# Minibinder variants against a GCN5-related N-acetyltransferase

The target is a GCN5-related N-acetyltransferase from Bacillota.

Target sequence: MGTKNLSKIEIALEHSLFIVSLWDHDKLIGFGRIIGDEGITYVVSDIMVDPDYQRNGLGKVIMREIDSYLNKNTDEYAYVLLIANKPADRLYSQFGFDYVTPNSCGMKRKQNKV

Starting binder: GPSFILRAVPPHPTPAQRPETERILDDFEAGEGRPPAVPSDDPPLRGNADSEEEAAELLALGGPALRGLLRRLRRRLRRARRQ

Predicted starting complex, target first:
Amino acid sequence: MGTKNLSKIEIALEHSLFIVSLWDHDKLIGFGRIIGDEGITYVVSDIMVDPDYQRNGLGKVIMREIDSYLNKNTDEYAYVLLIANKPADRLYSQFGFDYVTPNSCGMKRKQNKV
Amino acid sequence: GPSFILRAVPPHPTPAQRPETERILDDFEAGEGRPPAVPSDDPPLRGNADSEEEAAELLALGGPALRGLLRRLRRRLRRARRQ
């Protein structure tokens, strides 16, 4: 882990609208966040659970907090999206996320190598 | 079963969000909190990492950073309440 990775993580945390974290004592074992402009566009991002702690319902715990935040803090005009790494779409579908195909599709910008 | 602690907070709470945020952070400092729900068959969740191993590494690197952020936020909210 380089210091550049840590500085990027710190920036990301600072600019998040909402952070969900799960802890086993001092160990961070689950995470999720929402970024966005607080008005129109919101992205649910970085939903992750430590592989040693899977199958403990932690994905649903994280998504229930995400869903609660969205219900309290967005209206019908909010554009709330995510990119799902399959099979995680199975979890997100339980919380009101639907595929945008065929009318739309996801696109990811290729980033230059350093 | 395992006993985990949930923290769900906005890093920049509005005035309406401050009381609940401060309560959650006070619980965090006390080592208290609500345990998560019972086990299920949730899928693997690796965020934007390329593998589950990379996701575990990101969580390990990010944990201390996040703990620091939560402690600083708590201190800021306590100062603001006194003013």

All structures and effects on binding are computed from a model's assessment of the interface, and none is measured.

## Step 1: D42→I

D42→I, in a binder loop, is predicted to diminish binding, so the starting design remains the parent. Aspartate hydrogen-bonds to the backbone of target G59 and K60, whereas isoleucine rests against target G57 and L91. Nonpolar contact is probably a poor substitute for a carboxylate beside these backbone amides.

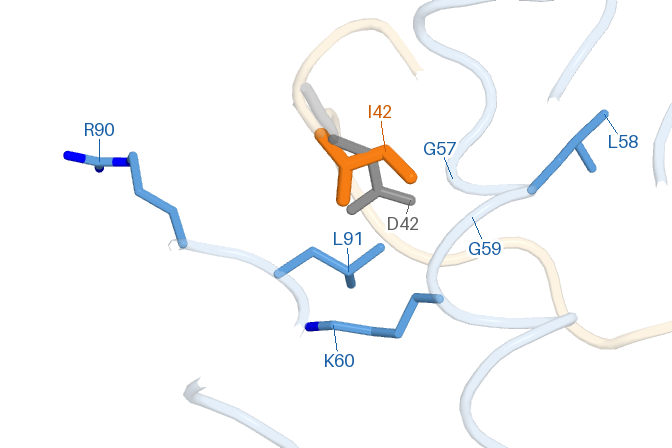
D42→I near target G59, K60 and L91, with the old side chain gray, the new one orange and target residues blue. Only one of the repeated predictions is pictured each time, with dashes for its possible hydrogen bonds; some don't hold up in repeat predictions, and the text doesn't count them.

## Step 2: S3→N/A37→P

S3→N/A37→P is predicted to leave binding about the same and is not kept. Binder position 3, in the first strand, only grazes target W23 and D24 with either residue. The new loop proline contacts target L58 and V61, but neighboring binder P36 loses target L58, so the changes may offset each other.

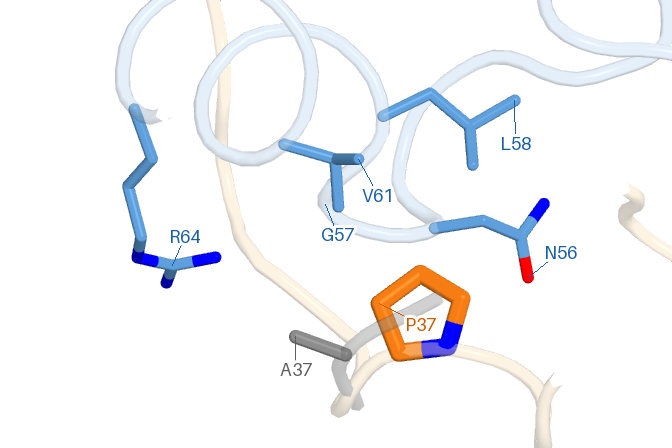
A37→P beside target N56, L58 and V61.

## Step 3: L66→G

L66→G is predicted to destabilize the complex severely and is discarded. From the binder's second helix, leucine covers target L13, I19, W23, L28 and F31. The mutant cannot be placed reliably on the target, so its contacts are unknown. Glycine removes the side chain from this hydrophobic patch and may also loosen the helix.

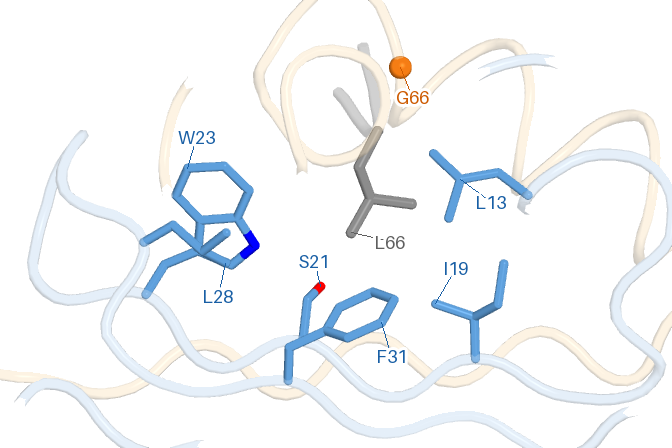
L66→G among target L13, I19, W23, L28 and F31.

## Step 4: P11→H

The loop mutation P11→H is predicted to be harmful, and the parent stands. Proline lies against target S16 and I19. Histidine instead hydrogen-bonds to the backbone of target E14 and S16, and its main chain pairs with target L17. However, binder H12 loses its bond to target E14, suggesting that the new bonds come at the cost of the loop's existing fit.

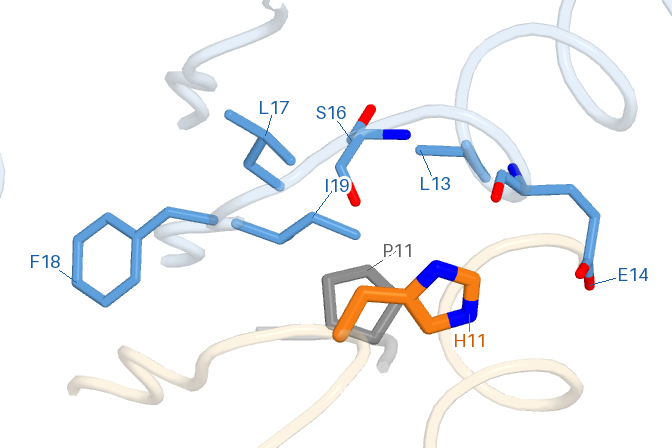
P11→H with target E14, S16, L17 and I19.

## Step 5: F4→N

F4→N, in the first strand, is predicted to be harmless but brings no gain and is not adopted. Phenylalanine touches target D24, I29, Y53, N56 and L58, of which asparagine retains only I29. A new salt bridge between binder D41 and target R55 may compensate, although the contacts do not clearly explain the tolerance.

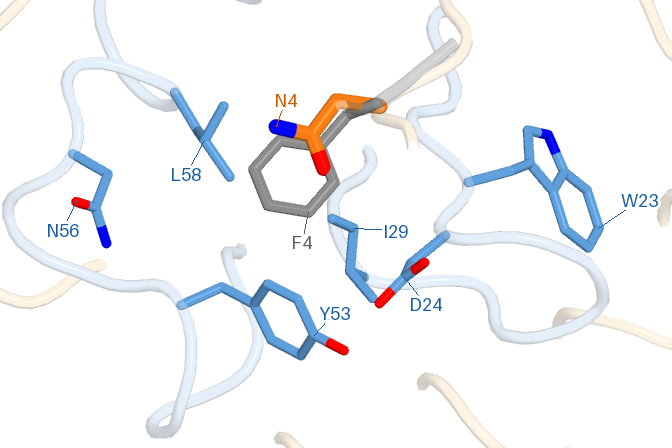
F4→N near target D24, I29, Y53 and L58.

## Step 6: A8→I/Q17→M

Together, A8→I/Q17→M is predicted to diminish binding, and both mutations are dropped. In the first strand, isoleucine keeps alanine's contacts with target F18 and E65 and adds V20, but binder P10 loses target F18. In the first helix, methionine gives up glutamine's marginal contact with target Y69 and N73. Crowding at position 8 is plausible, though neither mutation is tested alone.

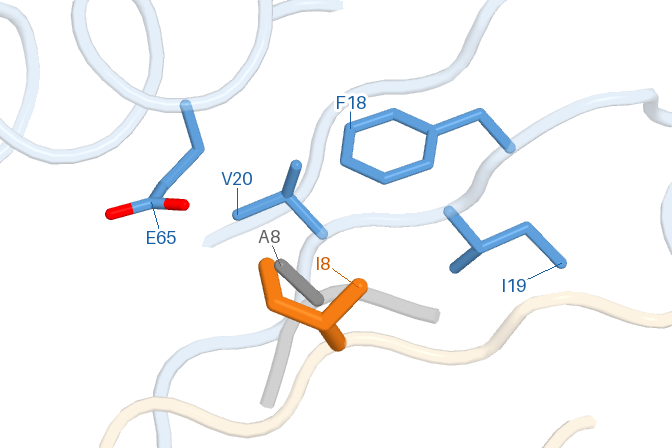
A8→I beside target F18, V20 and E65.

## Step 7: R7→V

R7→V is predicted to boost binding, and this variant becomes the parent. Both residues make the same main-chain hydrogen bonds to target S21, so the local contacts do not explain the gain. Valine's preference for β-strands may steady the pairing. Elsewhere, binder R67 gains a hydrogen bond to the backbone of target H25.

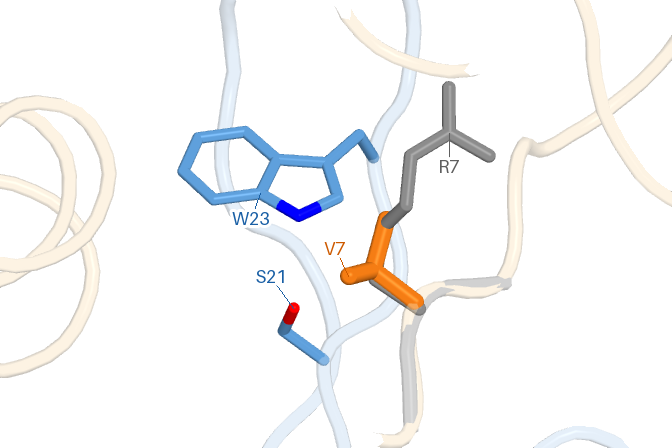
R7→V next to target S21 and W23.

## Step 8: Q17→E/G62→I

The pair Q17→E/G62→I is predicted to stabilize the complex, and both mutations are carried forward. Binder position 17 merely brushes target N73 before and after. In the second helix, glycine scarcely reaches target I9 and L28, while isoleucine fits against both and adds target L13 and F31. Filling this hydrophobic surface is the likelier cause, but the two effects are not separated.

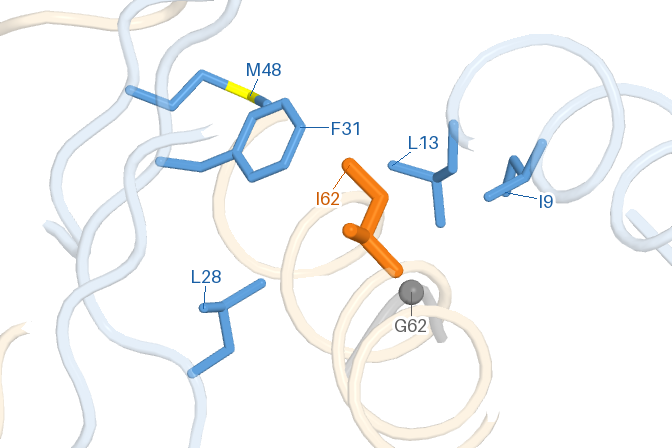
G62→I among target I9, L13, L28 and F31.

## Step 9: L6→G

L6→G is predicted to have little effect, and the parent is retained. Leucine in the first strand contacts target L22, V61 and E65, whereas glycine only skims target S21 and L22. Binder F4 shifts toward target L22, and binder P2 meets target Y53 and N56. This rearrangement of the N-terminus may make up for the missing side chain.

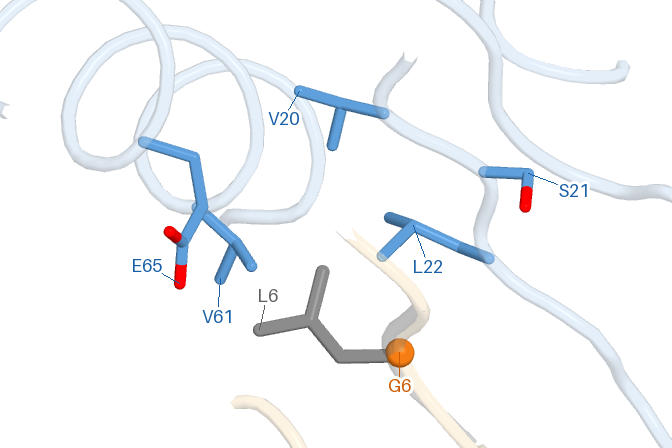
L6→G near target L22, V61 and E65.

## Step 10: A8→L/F28→M

A8→L/F28→M is predicted to be harmful and is set aside. Binder position 8 still contacts target F18, V20 and E65, and position 28, in the first helix, still contacts target W23. As in step 6, binder P10 loses target F18. The recurrence suggests that bulk at position 8 displaces the adjoining loop, although methionine could also contribute.

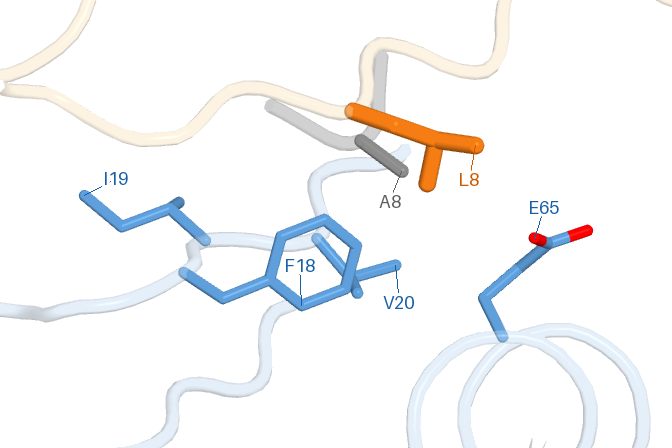
A8→L with target F18, V20 and E65.

## Step 11: P35→V

P35→V, in the second strand, is predicted to be helpful and enters the parent. Proline has no persistent target contact, whereas valine reaches target V61. Further along, binder A37 meets target N56, and binder V38 forms main-chain hydrogen bonds with target N56 and G57. Removing the proline ring may free this segment to align with the target loop.

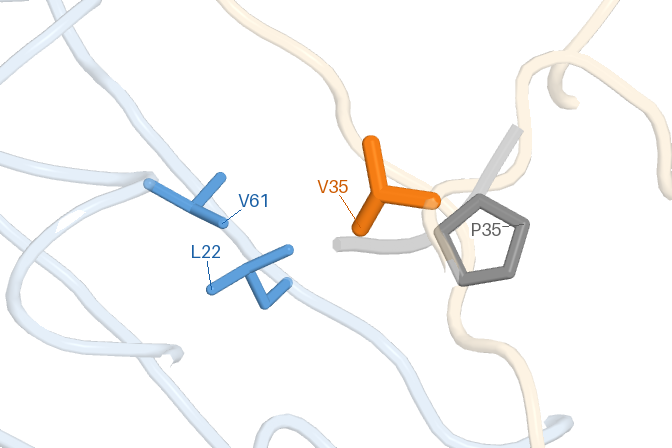
P35→V beside target L22 and V61.

## Step 12: V7→A

V7→A is predicted to be neutral, so valine stays. The main-chain bonds to target S21 persist and no other contact changes. Because alanine serves about as well without favoring strands, the gain in step 7 may owe more to removing the long, charged arginine than to valine's shape.

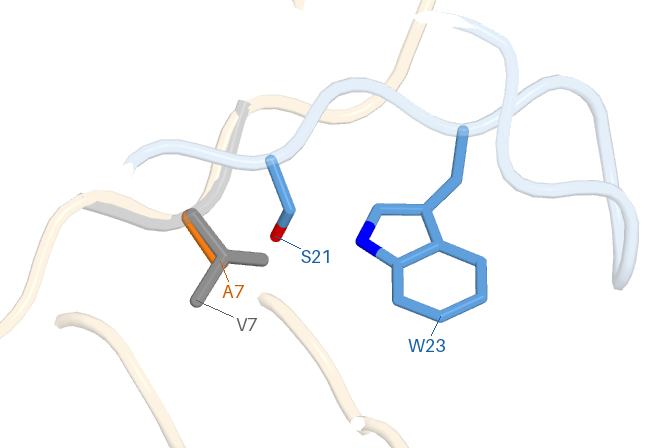
V7→A next to target S21 and W23.

## Step 13: E52→P

With E52→P, binding is predicted to remain much the same, and the parent is unchanged. Proline preserves the contact with target P51 but loses glutamate's hydrogen bond to target Q54, which appears dispensable. The position lies near the start of the second helix, where proline is generally easiest to accommodate.

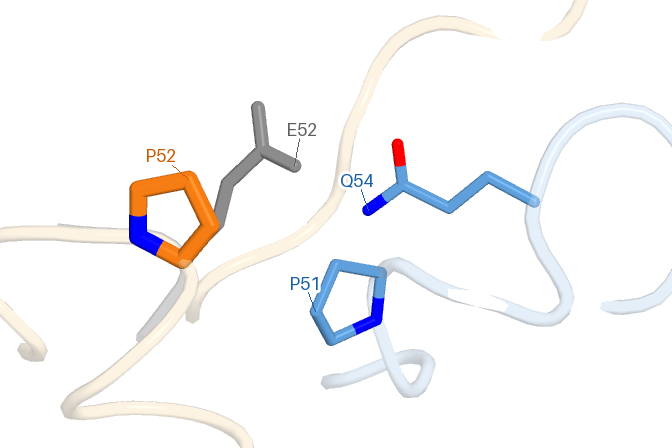
E52→P near target P51 and Q54.

## Step 14: L45→V

The loop mutation L45→V is predicted to be harmless, though it is not kept. The shorter valine no longer reaches target A88 and L91, but it retains target I47, M48 and V49, including the main-chain bond to V49. These remaining contacts seem sufficient to hold the loop.

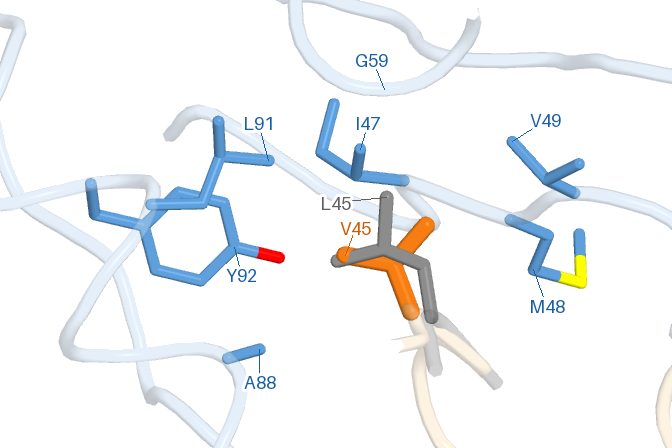
L45→V among target I47, M48, V49, A88 and L91.

## Step 15: L66→S

L66→S is predicted neither to boost nor to diminish binding appreciably, and leucine is retained. Of leucine's contacts with target I19, W23 and F31, serine keeps only W23. The contrast with step 3 may reflect binder I62, which now covers part of the same patch, or serine disturbing the helix less than glycine. The parents differ, so these explanations cannot be distinguished.

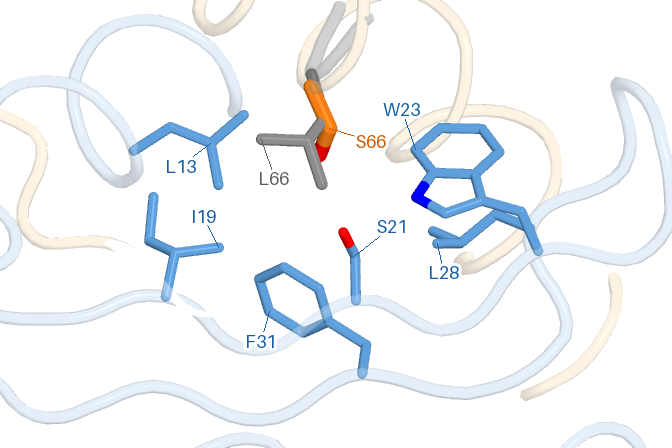
L66→S with target I19, W23 and F31.

## Step 16: V35→W/D42→Y

V35→W/D42→Y is predicted to destabilize the complex and is rejected. Tryptophan loses valine's contact with target V61 and finds no lasting replacement. Tyrosine lies against target K60, L91 and Q94 and hydrogen-bonds to Q94, but forfeits aspartate's salt bridge with target K60 and its bond to that residue's backbone. Either mutation could be responsible, though step 1 also points to a preference for aspartate.

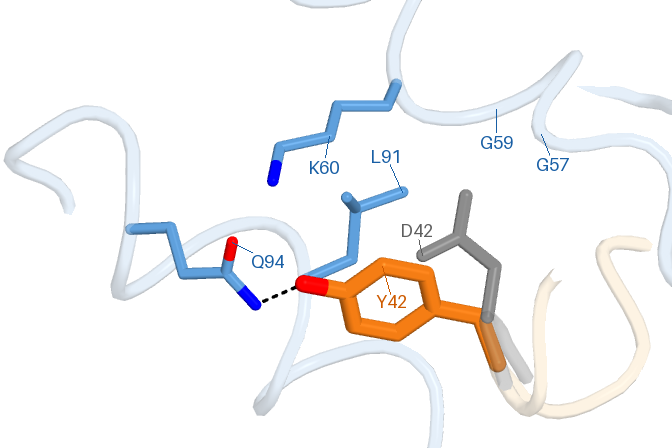
D42→Y near target K60, L91 and Q94.

## Step 17: P11→V

P11→V is predicted to make little difference and is not adopted. Valine keeps proline's contacts with target S16 and I19, adds target E14 and L17, and pairs with the L17 backbone. Unlike histidine in step 4, it leaves binder H12 bonded to target E14, which may explain why it is tolerated.

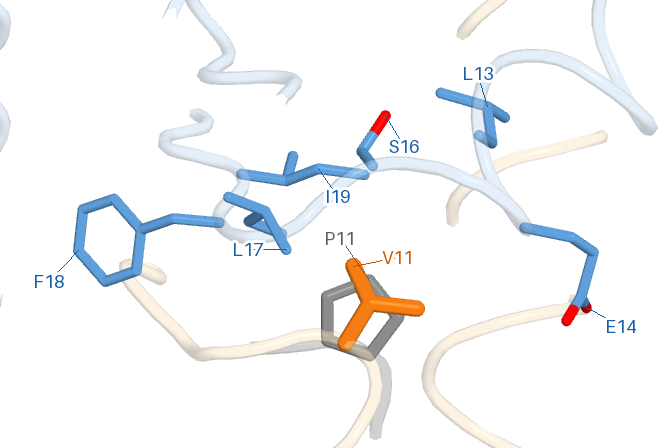
P11→V beside target E14, S16, L17 and I19.

## R7→V/Q17→E/P35→V/G62→I

The best design is the parent established in step 11. Together, its mutations are predicted to boost binding greatly over the start.

Final binder: GPSFILVAVPPHPTPAERPETERILDDFEAGEGRVPAVPSDDPPLRGNADSEEEAAELLALIGPALRGLLRRLRRRLRRARRQ

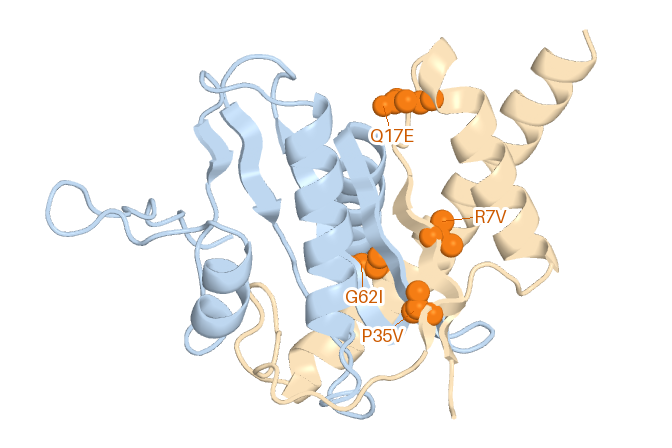
The final complex, with the target pale blue, the binder pale orange and the side chains that differ from the start as orange spheres.

## What the target wants from a binder

The predictions favor main-chain pairing at several sites: binder positions 5, 7 and 9 with target W23, S21 and I19; binder V38 with target N56 and G57; and binder L45 and G47 with target V49 and I47. Position 7 does better with valine or alanine than with arginine. Position 35 favors valine over proline, facing target V61.

They also favor hydrophobic side chains from the second helix, with binder I62 and L66 covering target I9, I19, W23, L28 and F31. Beside target K60, the preference is for aspartate at binder position 42.

Choices to avoid are isoleucine at binder position 42, histidine at 11 and glycine at 66, the last tested only without I62. Larger residues at 8, tryptophan at 35 and tyrosine at 42 also look unfavorable, but only on the evidence of paired mutations. Positions 4, 6, 45 and 52 each tolerate the substitution tried despite losing contacts, so a contact in the model is not necessarily a requirement.